Mutations in a nanobody designed against the HPr-like protein Crh

Target, Crh from Oscillospiraceae: MIRVKITDRNGLHARPAGLVTSIAQAYPGEVFLEKGHERCNAKNIFAVMALEAEYGDFVNVIACGKNSEKIEKEIEKAIQGFDEASSGERSF

Starting nanobody, numbered sequentially along the chain: QVQLQESGGGLVQAGGSLRLSCAASEHISDDYNLGWFRQAPGKEREFVAAIILAVGFTYYADSVKGRFTISRDNAKRTQYLQMSSLKPEDTAVYYCAAKSLFGAITAAEQYQYWGQGTQVTVSS

The two are predicted to dock like this:
Amino acid sequence: MIRVKITDRNGLHARPAGLVTSIAQAYPGEVFLEKGHERCNAKNIFAVMALEAEYGDFVNVIACGKNSEKIEKEIEKAIQGFDEASSGERSF
Amino acid sequence: QVQLQESGGGLVQAGGSLRLSCAASEHISDDYNLGWFRQAPGKEREFVAAIILAVGFTYYADSVKGRFTISRDNAKRTQYLQMSSLKPEDTAVYYCAAKSLFGAITAAEQYQYWGQGTQVTVSS
């Protein structure tokens, strides 16, 4: 489990929700997002958007199974977007 | 409508390498996922590799992990599949494909745009 701050000014809208869902669906184990006491299946984009996580909110990312920590970090990237603006580096 | 075209296929000896290219007729937004699939005669199309462009997440079928690498150039119109340590069982028609953000990146039925395919033949 990791705790992620929402840094997108539009919150967890369709674009980051779609990225989260795509990563989660590639993972064989269960993946959940949790805001406060609300928990949702991260493989369901509508459930992710229904959390209504906003800028500045905290969301827990919970993956169950092998390599859970790695997939949780990839989902963190999807929630927060690319870390390109601060470094100026891209690996494309 | 976006058109995809593969190139770089051919005949190569086992242990060899090939680089497949996939060119798009138009710019493909970073909101798309790009993938590679392959189909051997008499078999269903199988997942090989994918990239979620927006975050650079790459995912590979177990059969190609450590041997194949998916990438994209800065022009963002071309993706590549670098194949190394090739085996006869890698012989297939290779297809590049693109999908929107929704749906599983490993599921062929989730991909909206497909290339025509390029033959890769690995001889022993």

All structures and binding effects described here are predictions; none is measured.

Step 1. I52V/L101I/F102G probably gives a worse binder than the starting design, which remains the incumbent. Originally, CDR2 residue I52 rests against target S22 and I23. In CDR3, L101 covers target R15, G18 and L19, and F102 covers G18 and I45. The mutant cannot be placed reliably. Glycine removes an entire aromatic side chain, a plausible cost, but the three mutations are not separated here.

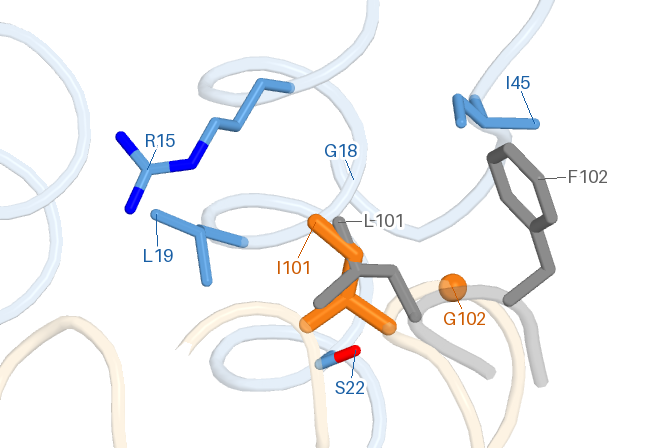
L101I and F102G near target R15, G18, L19, S22 and I45, with old side chains in gray, new ones in orange and target residues in blue. The close-ups each come from a single predicted structure, whose polar contacts are dashed; the discussion ignores those that don't recur across predictions.

Step 2. The L101F mutant is expected to bind less tightly than the incumbent and is dropped. Leucine lies along a target helix while its backbone hydrogen-bonds to target S22. Phenylalanine yields no dependable pose, suggesting that a rigid ring is too bulky this close to the helix.

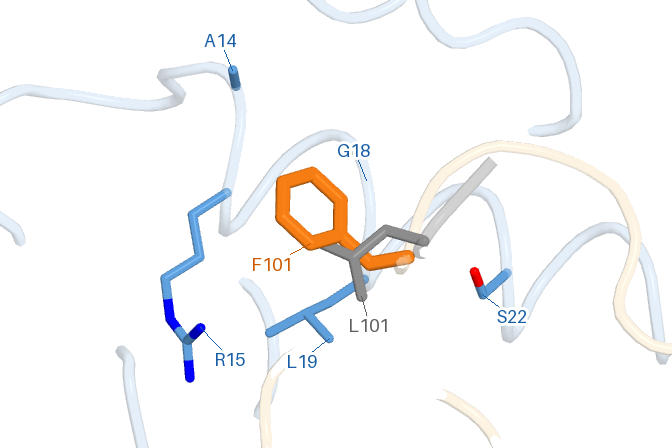
L101F beside target A14, R15, G18, L19 and S22.

Step 3. For L101I alone, the predicted verdict is a gain, and the mutant becomes the incumbent. Isoleucine keeps the contacts with target R15 and L19 and the backbone bond to S22, but leaves G18 as the pose shifts. Branching nearer the backbone may seat the loop better. The loss in step 1 therefore probably comes from the accompanying mutations.

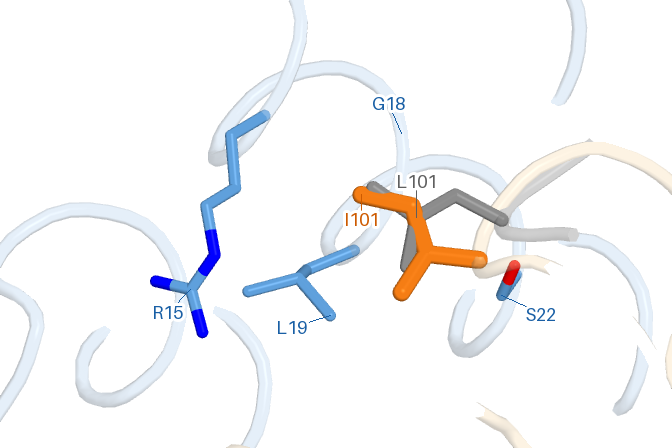
L101I beside target R15, G18, L19 and S22.

Step 4. Relative to the incumbent, I52V/F57L/F102I makes the predicted interaction much weaker and is discarded. CDR2 residue F57 lies against target I23 and E74, F102 against A14, G18 and I45, and I52 against S22 and I23. The mutant has no reliable pose. All three replacements are hydrophobic but smaller, so side-chain size or shape may matter.

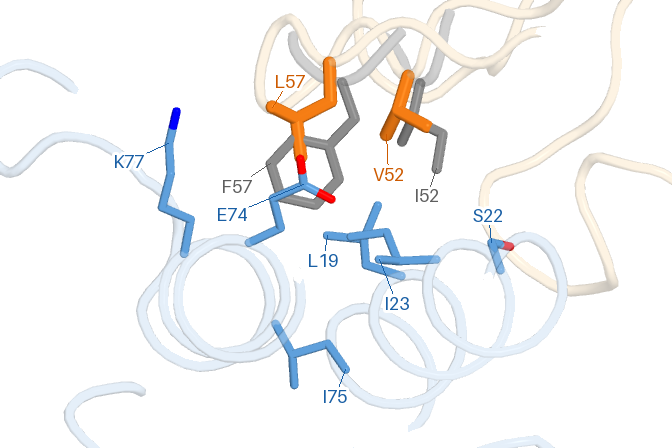
F57L and I52V near target L19, S22, I23, E74 and K77.

Step 5. I52F/F57M/I101L makes the nanobody a far poorer predicted binder, and the incumbent stands. The mutations put a ring beside target S22 and I23, replace the ring against I23 and E74 with a flexible chain, and undo step 3. No trustworthy pose emerges to show which matters most.

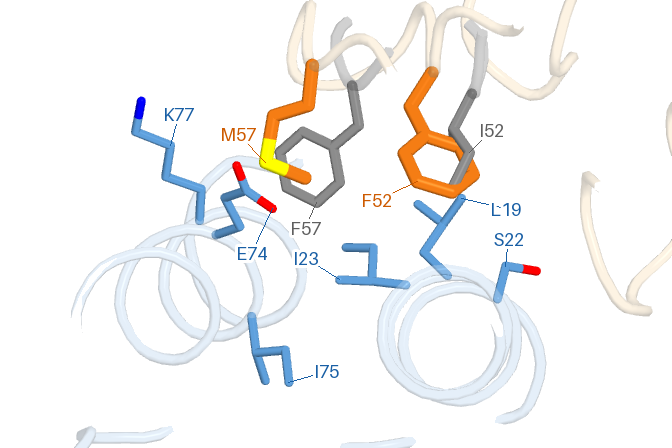
F57M and I52F near target L19, S22, I23, E74 and K77.

Step 6. D30G/A54V/Y59Q leaves the modelled interaction about the same and is not carried forward. CDR1 position 30 grazes target R15 before and after. In CDR2, V54 meets target L19 as alanine does, and Q59 keeps tyrosine's contact with target A26 while adding a hydrogen bond to its backbone. That bond brings no evident net benefit.

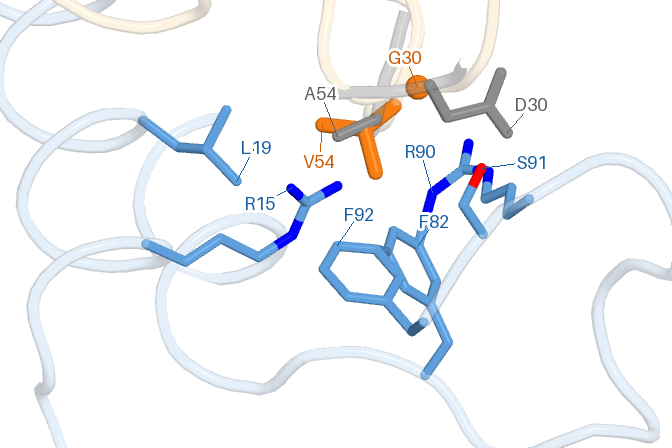
A54V and D30G with target R15, L19, F82 and R90 to F92.

Step 7. D30G/A104S probably gives a far better binder and becomes the incumbent. Where D30 only brushes target R15, G30 forms a backbone hydrogen bond with it. In CDR3, S104 loses alanine's backbone bond to target Q25 and retains only a faint contact. Glycine's flexibility may let CDR1 approach R15, but the same mutation makes no such bond in step 6, so neither change can take sole credit.

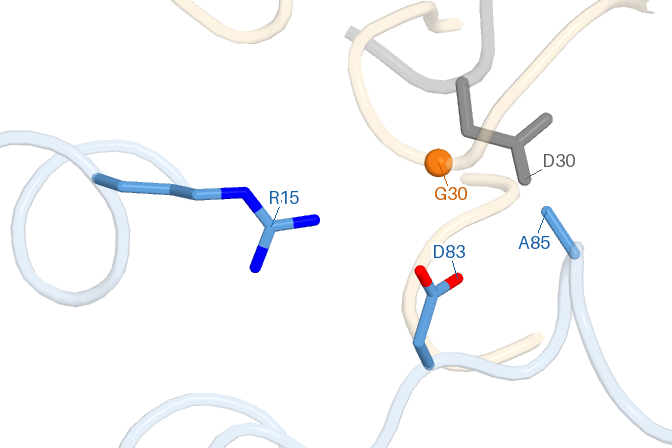
D30G near target R15, D83 and A85.

Step 8. The I52V mutant should bind about as well as the incumbent and is not adopted. Isoleucine sits firmly against target S22 and I23, whereas valine only skims L19 and S22. The looser contact appears tolerable, making I52V an unlikely sole cause of the losses in steps 1 and 4.

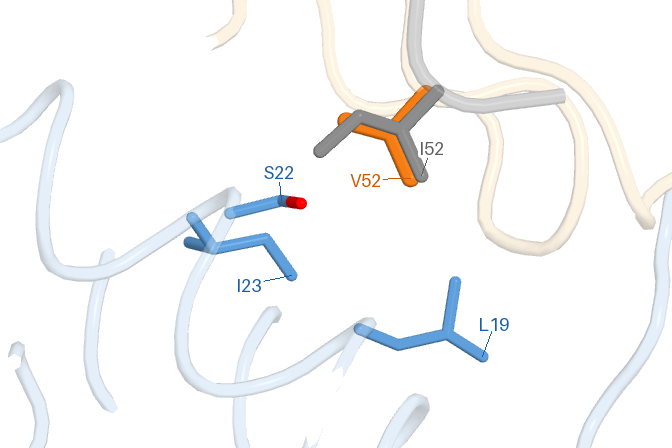
I52V beside target L19, S22 and I23.

Step 9. For D31N/Y59V/A107T, the computed verdict is a gain, and all three mutations enter the incumbent. CDR1 position 31 trades a salt bridge with target R15 for a hydrogen bond, and V59 preserves the contact with target A26 using a smaller side chain. CDR3 position 107 makes no lasting contact either way. Binder S104 also recovers the backbone bond to target Q25. The source of the gain is unresolved, but the salt bridge appears dispensable.

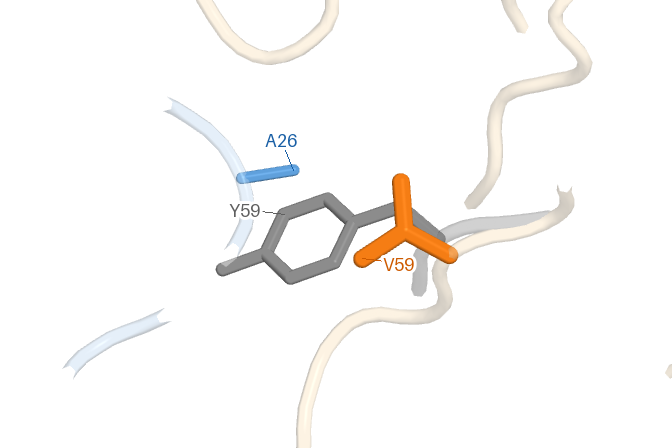
Y59V beside target A26.

Step 10. Relative to the incumbent, G30L/F102L makes the predicted interaction much weaker and is rejected. L30 contacts target D83 and gives up glycine's backbone bond to R15. L102 only grazes target G18 and I45, where phenylalanine covers both as well as A14. Either loss could account for the outcome.

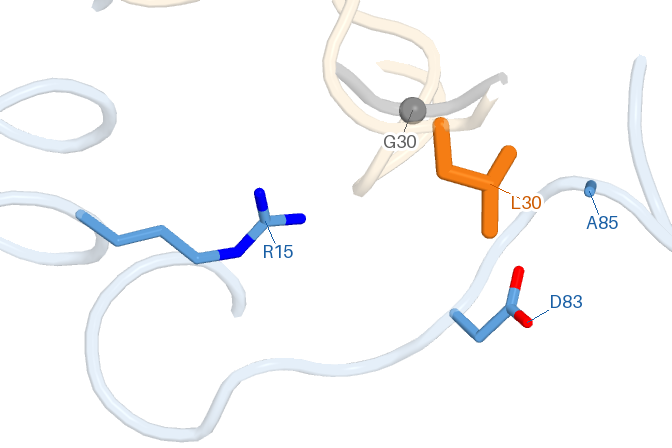
G30L near target R15, D83 and A85.

Step 11. S29R/V55T/G56R makes the nanobody a poorer predicted binder, leaving the incumbent in place. In CDR1, R29 loses serine's slight contact with target A85. In CDR2, T55 keeps valine's contact with target A78 but not K77, and position 56 moves from brushing target E84 to brushing R90. Neither arginine finds a salt bridge, and the added polarity at 55 or like-charge repulsion at 56 may contribute.

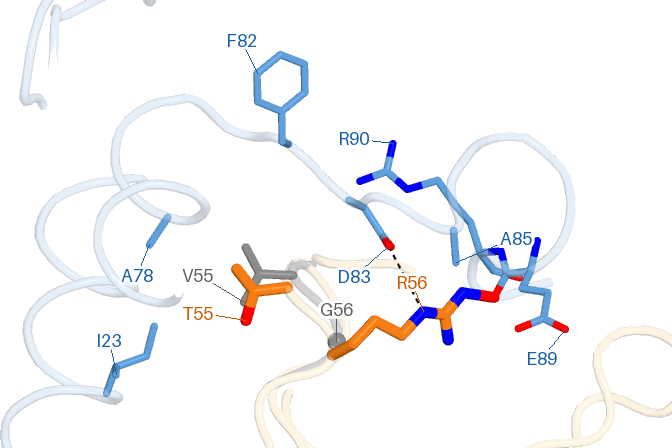
V55T and G56R near target I23, A78, F82, D83 and R90.

Step 12. I51V/I101Q/I105N greatly weakens the modelled interaction and is dropped. CDR2 residue I51 has no steady contact, but I101 lies against target R15 and L19, and CDR3 residue I105 against A26. The mutant's placement is uncertain. Amides are costly to bury without hydrogen-bond partners, which makes the two CDR3 mutations the likelier causes.

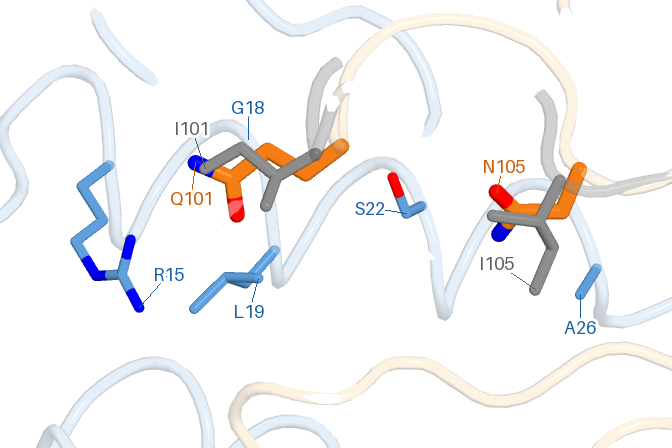
I101Q and I105N, laid onto the earlier design's pose, near target R15, G18, L19, S22 and A26.

Step 13. F102N probably gives a far worse binder and is not retained. Asparagine only lightly touches target A14, G18, S22 and I45, in place of the ring's close fit. New framework contacts fail to compensate: binder R19 forms a salt bridge with target E89, and binder Y60 and I70 hydrogen-bond to the backbone of target F92. This single mutation suggests that the patch needs a broad nonpolar side chain, consistent with steps 1, 4 and 10.

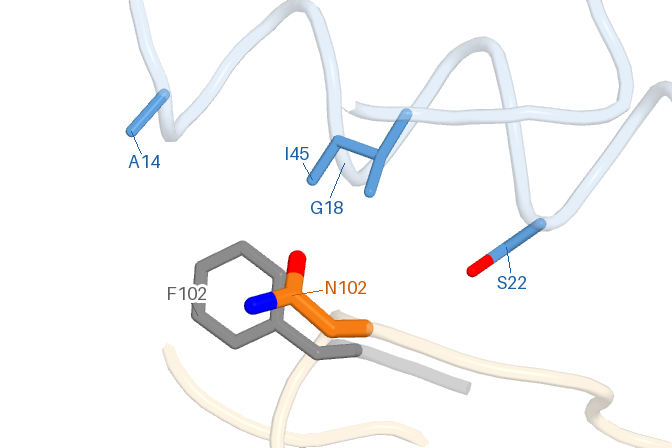
F102N beside target A14, G18, S22 and I45.

Step 14. The L53R/I101L/S104T mutant is expected to bind far less tightly than the incumbent and is discarded. CDR2 residue L53 skims target D83, E84 and A85, an acidic stretch that might seem to suit arginine. However, the mutant also reverses step 3 and adds a branch at 104, whose backbone bonds to target Q25. Without a credible pose, the effects cannot be disentangled.

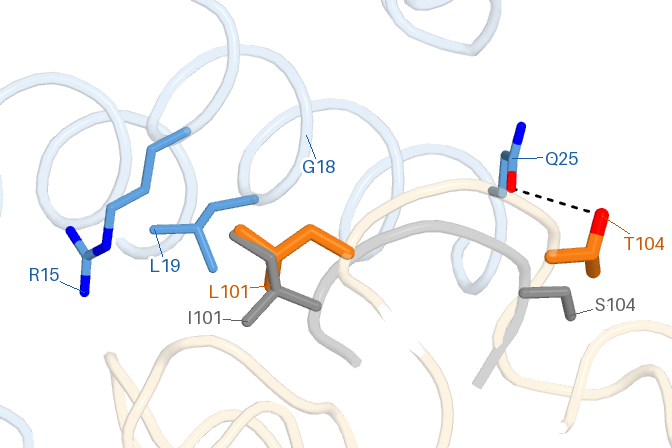
I101L and S104T near target R15, G18, L19 and Q25.

Step 15. For N33H/V55T/V59I, the predicted verdict is a loss, and the incumbent stays. CDR1 position 33 goes from grazing target S22 to resting against it with a hydrogen bond. T55 still contacts target K77 and A78, and I59 still contacts A26. The pose shifts, however: binder F57 leaves target A26, and binder G103 and S104 lose their backbone bonds to S22 and Q25. These losses may outweigh the new bond.

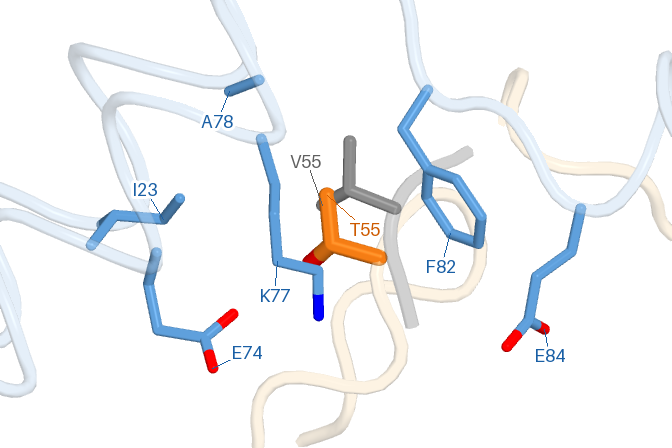
V55T near target I23, E74, K77, A78 and F82.

Step 16. Relative to the incumbent, I52V again makes the predicted interaction neither stronger nor weaker, and isoleucine is kept. Valine loosens the fit, merely brushing target L19, S22 and I23, and the backbone bonds of binder G103 and S104 disappear. Binder framework residues R19 and S71 now engage target E89, and I70 bonds to target F92. These changes may offset each other.

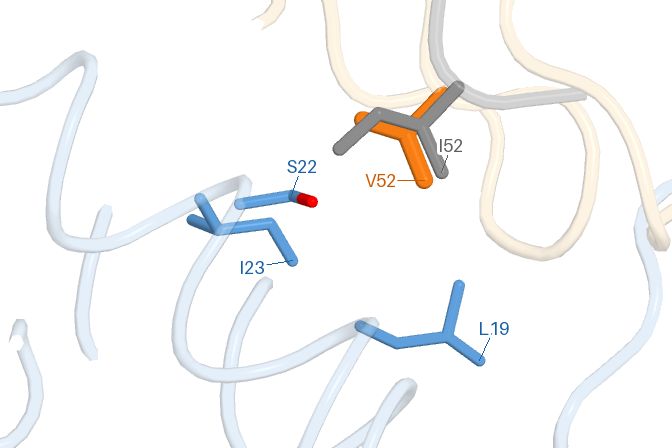
I52V beside target L19, S22 and I23.

Step 17. L53Y/G103S/S104A makes the nanobody a far poorer predicted binder and is rejected. It enlarges a residue skimming target D83 to A85 and alters the CDR3 pair whose backbone bonds to target S22 and Q25. No reliable pose results. Alanine at 104 makes its bond in the starting design, so crowding at 103 or 53 is a plausible but unisolated cause.

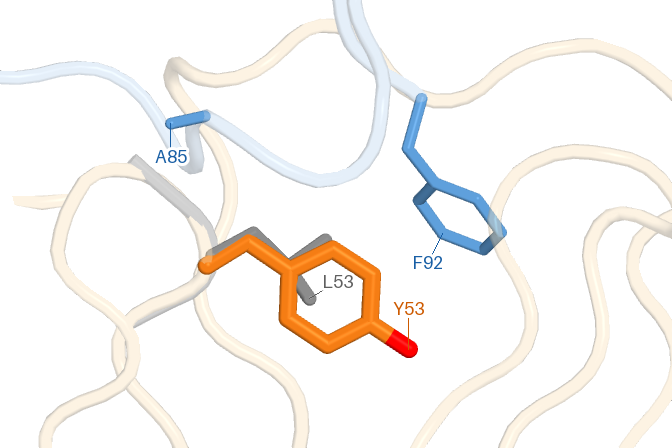
L53Y near target A85 and F92.

The best design is the incumbent from step 9, carrying D30G/D31N/Y59V/L101I/A104S/A107T. It is predicted to bind far better than the starting design, with moderate confidence in the interface.

Final nanobody: QVQLQESGGGLVQAGGSLRLSCAASEHISGNYNLGWFRQAPGKEREFVAAIILAVGFTVYADSVKGRFTISRDNAKRTQYLQMSSLKPEDTAVYYCAAKSIFGSITTAEQYQYWGQGTQVTVSS

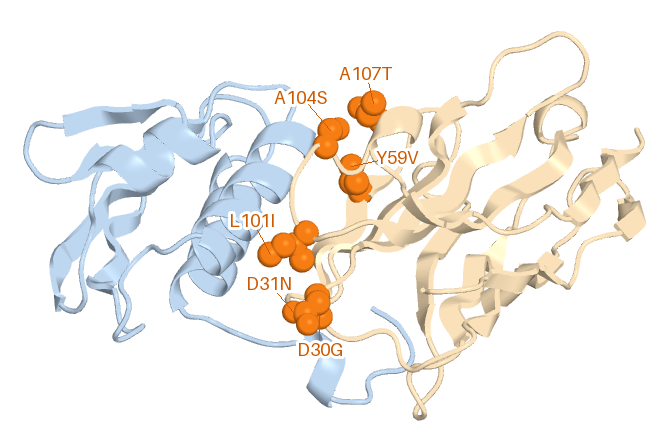
The final complex, with the target in pale blue, the binder in pale orange and side chains that differ from the start as orange spheres.

The predictions favor a binder that covers the helical target surface from A14 to A26 with well-fitted nonpolar side chains. The clearest preferences are in CDR3: phenylalanine at 102 over target A14, G18 and I45, and isoleucine rather than leucine or phenylalanine at 101 against R15 and L19. Binder I105 and V59 cover target A26, F57 spans I23, A26, I71 and E74, A54 meets L19, and V55 meets K77 and A78, although these positions change only in combinations. Position 52, against target S22 and I23, accepts isoleucine or valine.

The favored polar contacts come largely from the backbone of small residues: binder G30 to target R15, G103 to S22 and S104 to Q25. A neutral N31 suffices as a further partner for R15. The predictions argue against a smaller or polar residue at 102 and a ring at 101. More tentatively, they disfavor amides at 101 and 105, threonine at 55, loss of the ring at 57, and larger residues at 30, 53 and 103. Extra hydrogen bonds, including those to the target's C-terminal tail, bring no predicted gain when the fit along the helix loosens.